# Interface mutations in a minibinder designed against a Roseobacteraceae TfoX-like protein

Target, the TfoX-like protein (possibly one domain of it): MALGDSDIAFALELFEPLGDLTTRRMFGGMAIYHQGVIFALLRSDATLLLKAEGDFRARLEADGWDRWTHTRKNGTETSMPYYIIPSEVLDDPESASDLARASLDSR

Starting minibinder, 73 residues: QLSLYERIRRARERTKDPEIQRFLDRVLRLYREVADGDMSDQEIFFMLIDALEKAGVPSSAIQILEDLADEDD

In silico complex, binder last:
Amino acid sequence: MALGDSDIAFALELFEPLGDLTTRRMFGGMAIYHQGVIFALLRSDATLLLKAEGDFRARLEADGWDRWTHTRKNGTETSMPYYIIPSEVLDDPESASDLARASLDSR
Amino acid sequence: QLSLYERIRRARERTKDPEIQRFLDRVLRLYREVADGDMSDQEIFFMLIDALEKAGVPSSAIQILEDLADEDD
């Protein structure tokens, strides 16, 4: 499914409590910023991912979040510091906004 | 739409600012290190951003790449 207006609206509404949101569309997806700092993105398939580094990354992995990973032609894995937001978090805007704040703080 | 690679390459050829030329040359080198034939431009883009941030590149320079990727016409 390509990224649609309803997917974008959902993501922006979810993170609205942060305020100062800006976006950039790119390659069928969207990067999401707070005060010029990227903390989330929508992939072209409408999957919403949260940026996580350092101790916050380890926390998300311990909680079972899946990291965005690519397997190269030579069989090696490469990954980006973005984690798929689970449906239970997508259904809980307060939790989603708290985690977005933690993502921003992990920068 | 032009691919991410073509957008970077054309911007490199068109700019006369040596600072921007140097940055885009660095981006093209990183592109060759991260890109794989199976990767989408979106995957390559976010890998480039991550690599540049980890290398300590200022956000003002990274915005040049973000502007090239922006599809909002």

## The site

The binder lies across target strands and loops. On its third helix, Phe45 meets target Met26 and Phe27, while Phe46 sits among target Met26, Ala31, Ile38, Leu41, Trp68 and Tyr82. Its acidic C-terminal region faces target Arg24, and the loop before helix 3 faces target His70, Arg72 and Lys73.

All structures and effects on binding are computed rather than measured, and reflect a prediction model's assessment of the interface. Each mutant is compared with its parent, the best design up to that point.

## Helix 3 and the C-terminal rim

With glutamate in place of Gln42 and phenylalanine in place of Glu43, the binder ranks better. Glu42 loses a hydrogen bond to the target Leu42 backbone but adds one to target Ser44. Glu43 touched only target Trp68, whereas the ring also covers Thr69, His70, Thr78 and Met80. Burying this partly nonpolar surface plausibly helps, though the mutations are not separated. Both carry forward.

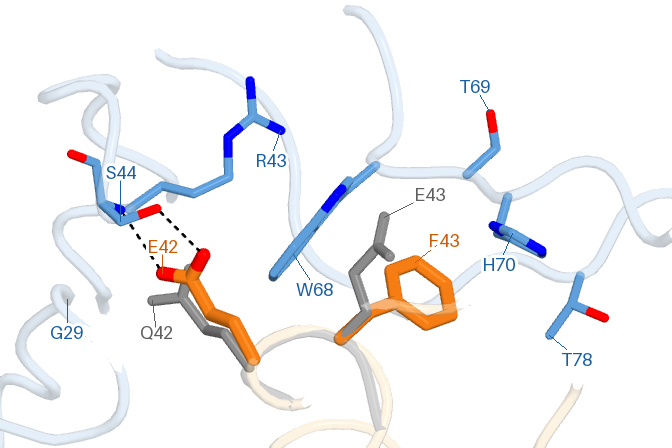
Glutamate in place of Gln42 and phenylalanine in place of Glu43 near target Ser44, Trp68 and His70, with old side chains gray, new ones orange and target residues blue. Throughout, dashed lines are the polar contacts of just the one model drawn; some don't hold up in repeat predictions, and the text doesn't count them.

Methionine in place of Leu4, with glutamine in place of binder Glu53, ranks far worse. Leu4 in helix 1 rested on target Phe27, and Glu53 formed salt bridges with target Lys51 and Arg107. Neither replacement holds a stable contact, so either loss could be responsible.

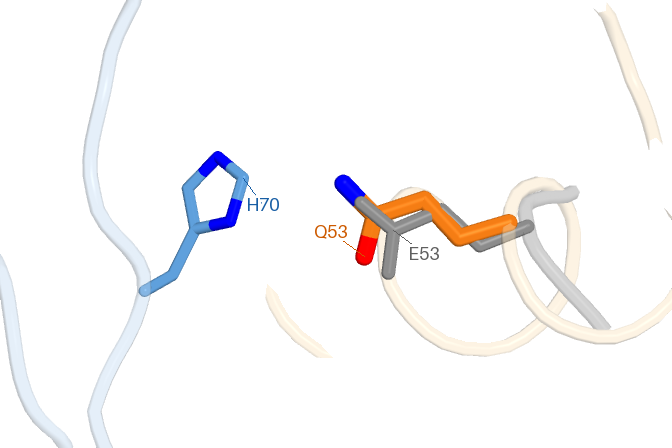
Glutamine in place of binder Glu53, with the old binder overlaid on the new pose and target His70 drawn.

A mutant with tyrosine in place of Phe43 and leucine in place of Glu66 is less likely to bind, by the model. Tyrosine keeps the ring's packing and adds hydrogen bonds to target Thr78 and the His70 backbone. Leucine, in helix 4, forfeits the salt bridge to target Arg24 and the hydrogen bond to target Tyr33, which may outweigh those additions.

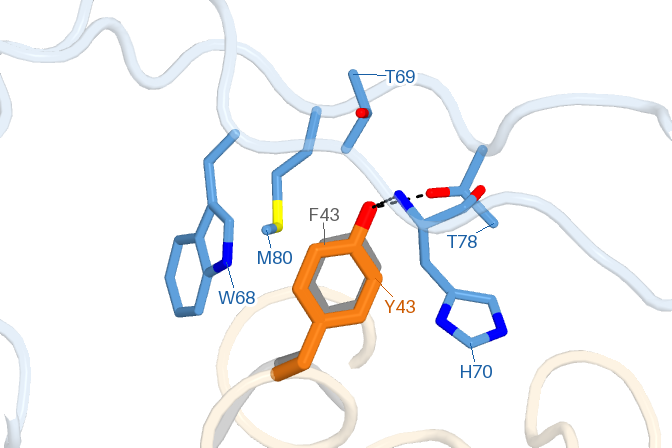
Tyrosine in place of Phe43, beside target Trp68, His70 and Thr78.

Combining histidine in place of Phe45 with methionine in place of Glu71 ranks far worse. The binder adopts a different pose, with His45 away from target Met26 and Phe27 and only grazing Arg72. The tail also loses Glu71's hydrogen bonds to the target backbone at Arg25, Phe27 and Gly28. A more polar ring may suit the Met26 patch poorly, but the shift obscures each mutation's role.

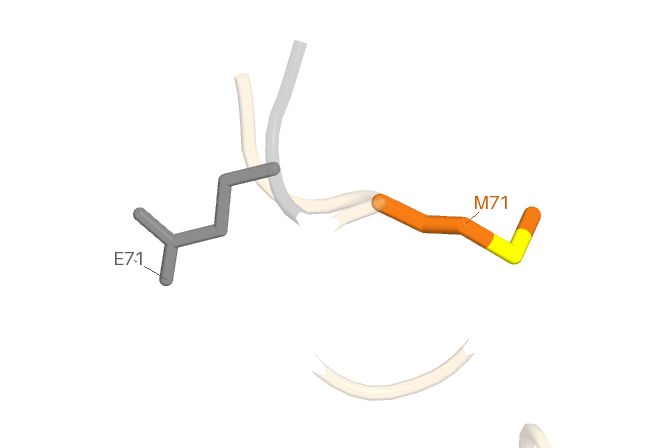
Methionine in place of Glu71, with the old binder overlaid on the new pose and no target residue near enough to draw.

Aspartate in place of Glu66, alone, ranks far worse. The shorter acid still pairs with target Arg24 but no longer hydrogen-bonds to target Tyr33. This suggests that the position needs reach as well as charge.

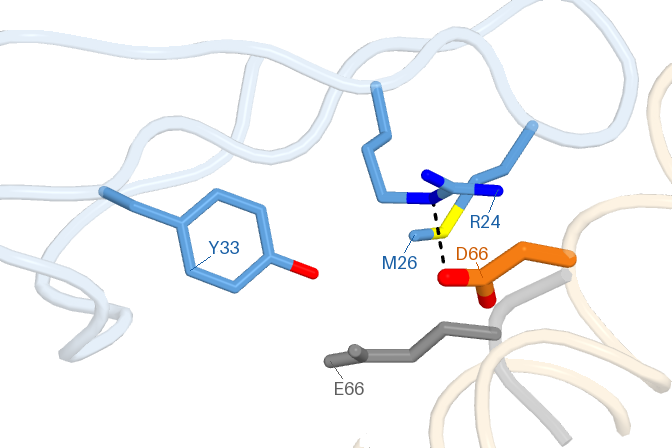
Aspartate in place of Glu66, near target Arg24, Met26 and Tyr33.

## The target surface from Trp68 to Met80

Tyrosine in place of Met47 ranks better and joins the parent. This helix 3 residue keeps its contact with target Met80 and now reaches Thr78, while binder Asp36 gains a salt bridge to target Arg72. The broad ring probably covers this surface more fully than methionine does.

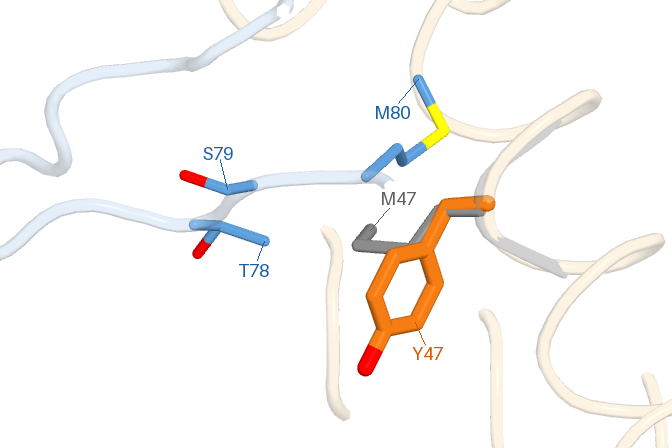
Tyrosine in place of Met47, beside target Thr78, Ser79 and Met80.

With leucine in place of Met39 and alanine in place of Lys54, the design ranks worse. Leu39, in the loop, still touches target His70, but alanine removes a salt bridge to target Glu53. Binder Asp36 also parts from target Arg72, so reduced charge pairing is a possible cause.

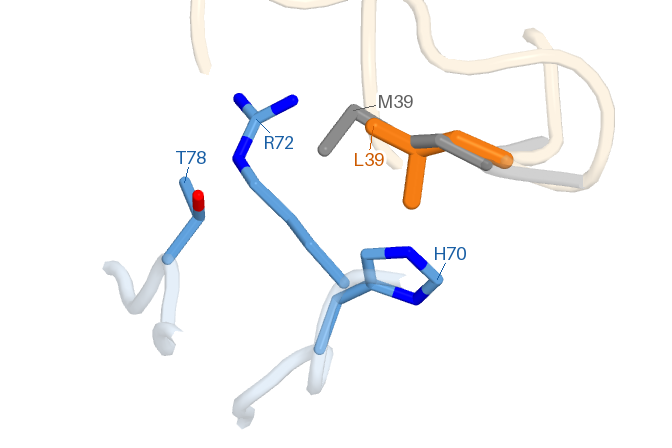
Leucine in place of Met39, near target His70, Arg72 and Thr78.

Lysine in place of Phe43 makes binding far less likely, by the model. It hydrogen-bonds to target His70 and the Thr69 backbone but gives up packing against Thr69, Thr78 and Met80, and the bridge from binder Asp36 to target Arg72 disappears. New polar bonds apparently cannot repay the lost nonpolar cover.

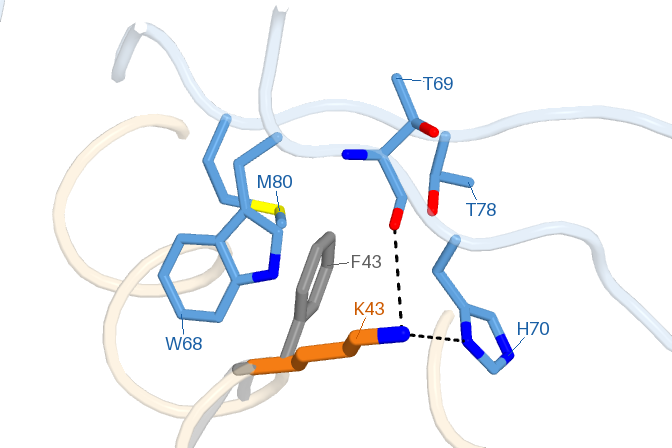
Lysine in place of Phe43, among target Trp68, Thr69, His70 and Met80.

Isoleucine in place of Phe43, with serine in place of Gln63, ranks about the same, and the parent stays. Isoleucine retains target Trp68, His70 and Met80, though not Thr69 or Thr78, suggesting that a branched hydrophobe can stand in for the ring. Gln63 in helix 4 only brushed target Arg24, so serine gives up little.

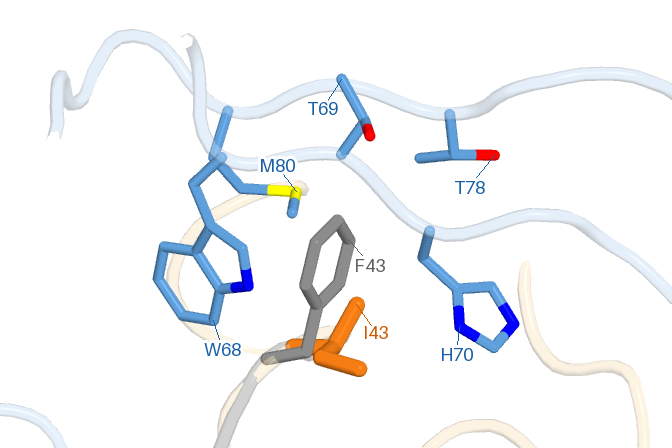
Isoleucine in place of Phe43, beside target Trp68, His70 and Met80.

The pairing of lysine in place of Glu42 and methionine in place of Phe43 ranks far worse. Lys42 touches target Phe27 and Trp68 but loses the packing against Arg43 and the hydrogen bonds to Ser44, while Met43 lets go of target Thr78. A positive charge near target Arg43 may be unfavorable, although its effect is not isolated.

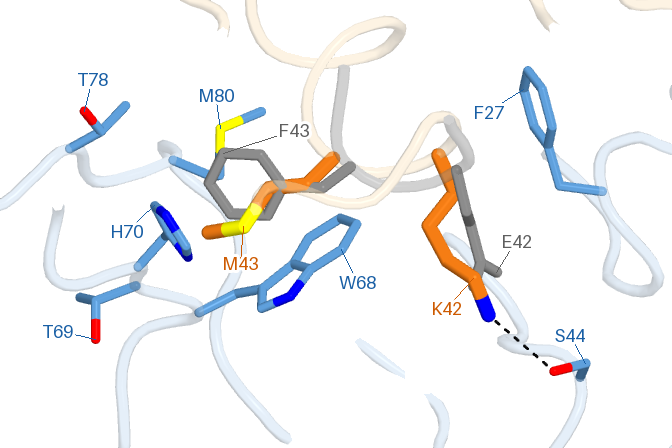
Lysine in place of Glu42 and methionine in place of Phe43, near target Phe27, Ser44, Trp68 and Met80.

## The central patch around target Met26 and Leu41

Methionine in place of Phe46, with glutamine in place of Glu71, leaves the ranking essentially unchanged and is not kept. Met46 trades target Ala31 and Ile38 for Met26 and Tyr82, staying in the same hydrophobic patch. Gln71 loses the contacts with target Arg25 through Gly28, which implies that they are dispensable in this mutant.

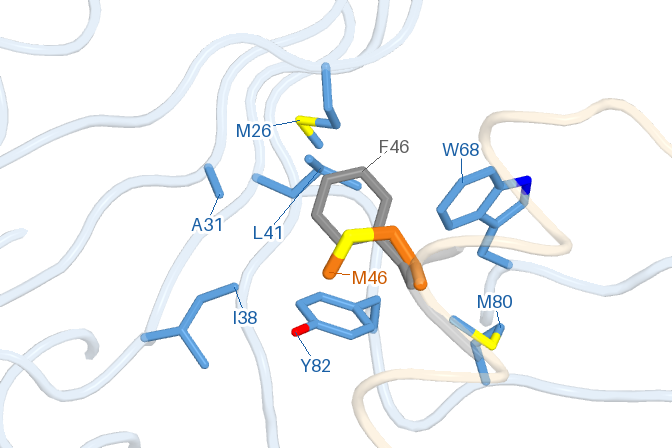
Methionine in place of Phe46, among target Met26, Leu41, Trp68 and Tyr82.

With phenylalanine in place of Glu42 and arginine in place of Ile49, the design is more likely to bind, by the model. Phe42 gives up target Ser44 but keeps Arg43 and Trp68 and adds Met26, Phe27, Gly29 and Leu41. Arg49 reaches target Ile38, where isoleucine had no lasting contact, although it nears the like charge of target Lys51. Wider packing from either or both may explain the gain, and both enter the parent.

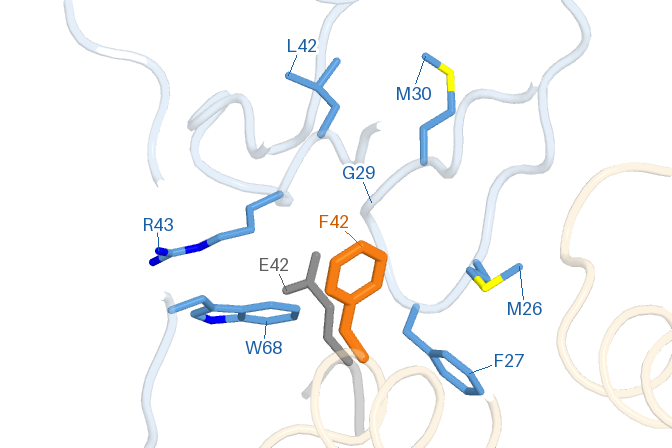
Phenylalanine in place of Glu42, among target Met26, Phe27, Gly29, Arg43 and Trp68.

Methionine in place of Phe43, this time with lysine in place of Glu66, ranks far worse. Met43 again misses target Thr78, and Lys66 engages neither target Arg24 nor Tyr33. Charge reversal beside an arginine is a plausible cause, but methionine may share the cost.

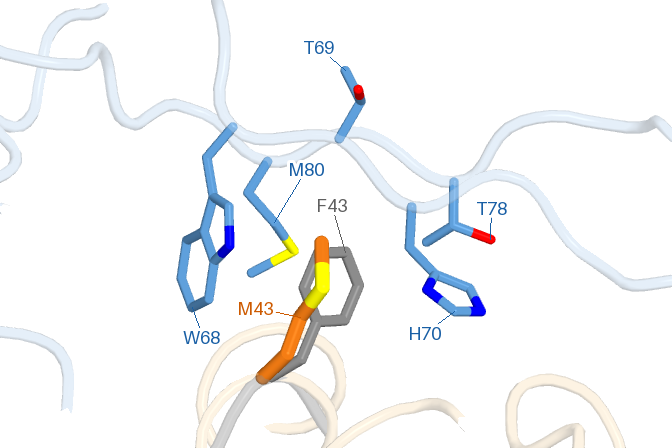
Methionine in place of Phe43, near target Trp68, His70, Thr78 and Met80.

A mutant carrying leucine in place of Val34 and methionine in place of Phe46 ranks roughly level with the parent, which is retained. Residue 34 in helix 2 bonds to target Arg72 through its backbone, and leucine preserves this. Met46 exchanges target Met26, Ala31 and Ile38 for Trp68 and Tyr82, again suggesting a patch that accepts different hydrophobic shapes.

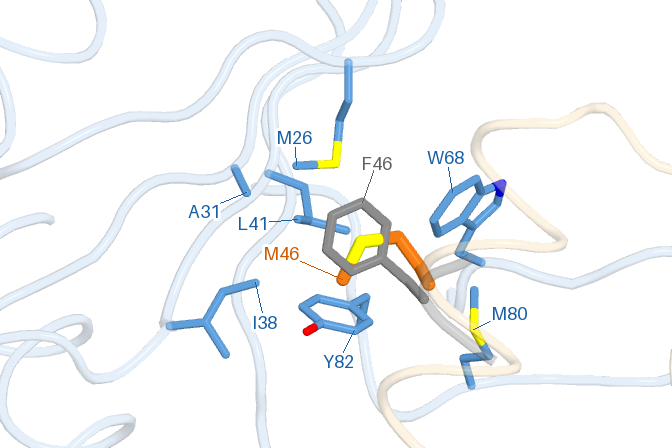
Methionine in place of Phe46, beside target Leu41, Trp68, Met80 and Tyr82.

## The flanking loops and adjoining helix ends

Tyrosine in place of Met39, together with methionine in place of Gln63, ranks worse. Their own contacts do not explain this, since residue 39 still meets target His70 and residue 63 still skims target Arg24. The cost may be indirect, as binder Val34 and Asp36 lose hydrogen bonds to target Arg72 and Lys73, respectively.

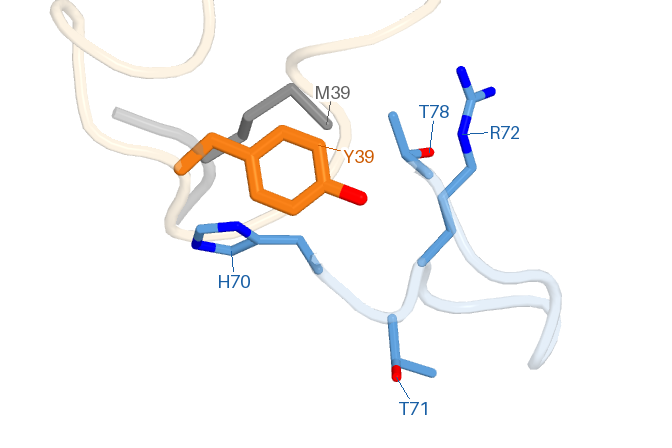
Tyrosine in place of Met39, near target His70, Thr71 and Arg72.

Glutamate in place of Asp67 is about as likely to bind, by the model, and is not adopted. The salt bridge from this helix 4 position to target Arg24 fades to a glancing contact. Binder Glu66 and Asp70 still pair with that arginine, perhaps making the bridge redundant.

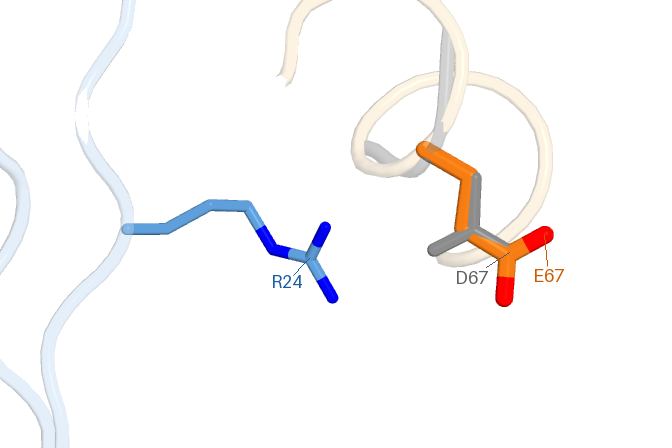
Glutamate in place of Asp67, beside target Arg24.

With lysine in place of Asp41 and valine in place of Phe42, the binder ranks far worse. Lys41 touches target Phe27 as aspartate did, but valine keeps only Trp68 among the ring's target partners. An underfilled hydrophobic patch seems the likelier cause, though the charge reversal may contribute.

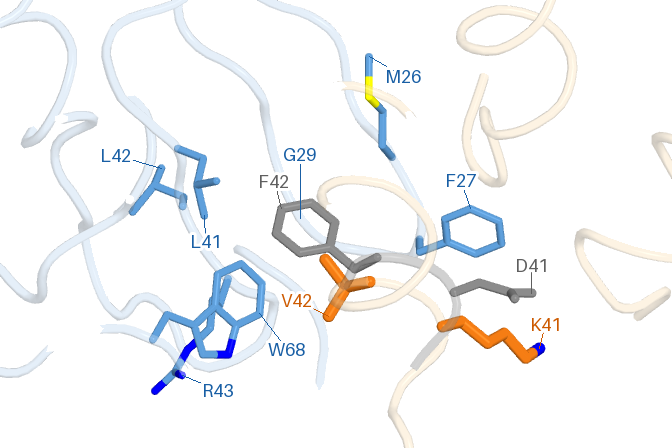
Lysine in place of Asp41 and valine in place of Phe42, near target Met26, Phe27, Leu41 and Trp68.

Alanine in place of Glu66, with valine in place of Asp70, ranks worse. Ala66 loses target Arg24 and Tyr33, while Val70 in the tail still leans on Arg24 but cannot form a salt bridge. Removing both acids probably leaves this basic edge poorly matched.

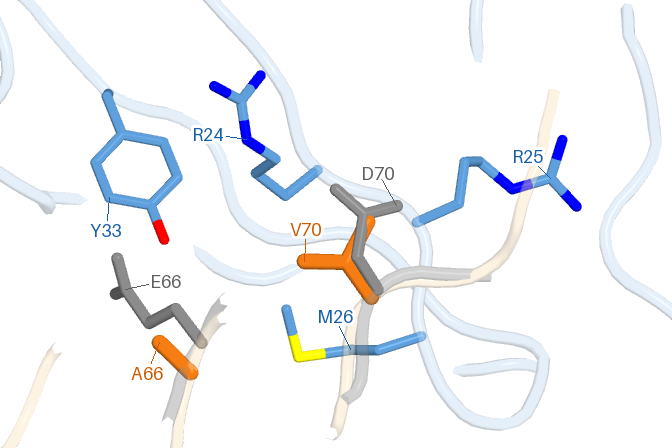
Alanine in place of Glu66 and valine in place of Asp70, near target Arg24 and Tyr33.

## The whole interface

The best design overall: QLSLYERIRRARERTKDPEIQRFLDRVLRLYREVADGDMSDFFIFFYLRDALEKAGVPSSAIQILEDLADEDD

It carries phenylalanine in place of both Gln42 and Glu43, tyrosine in place of Met47 and arginine in place of Ile49, all on helix 3. It ranks far better than the starting design, and its interface is predicted with confidence.

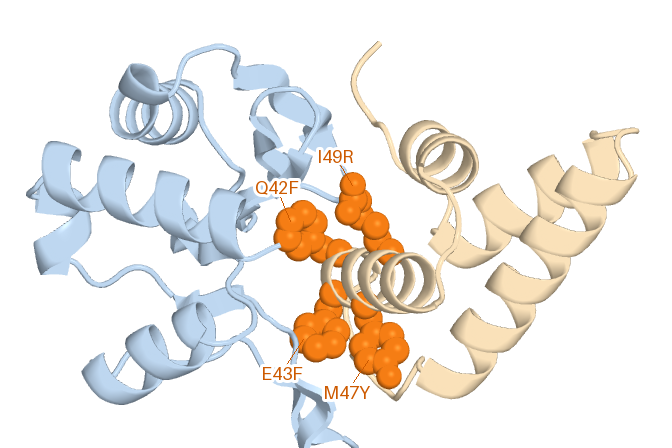
The final complex, with the target pale blue, the binder pale orange and side chains that differ from the start as orange spheres.

The predictions favor a broad hydrophobic face on binder helix 3. Phe42 spans target Met26, Phe27 and Trp68, Phe43 covers target Trp68, His70 and Met80, and Tyr47 lies against target Thr78 and Met80. Of the retained mutations, only tyrosine at 47 shows a gain in isolation, and Arg49's contribution is unresolved. Isoleucine at 43 and methionine at 46 appear tolerated. Lysine at 43 is strongly disfavored, as are double mutants containing lysine or valine at 42 or histidine at 45.

Around that face, the predictions favor complementary charges. The clearest case is binder Glu66, which reaches both target Arg24 and Tyr33: every mutant replacing it ranks lower, even with aspartate. Paired mutations give weaker support for keeping binder Glu53 against target Lys51 and Arg107 and binder Lys54 against target Glu53, and for leaving the loop beside target Arg72 undisturbed.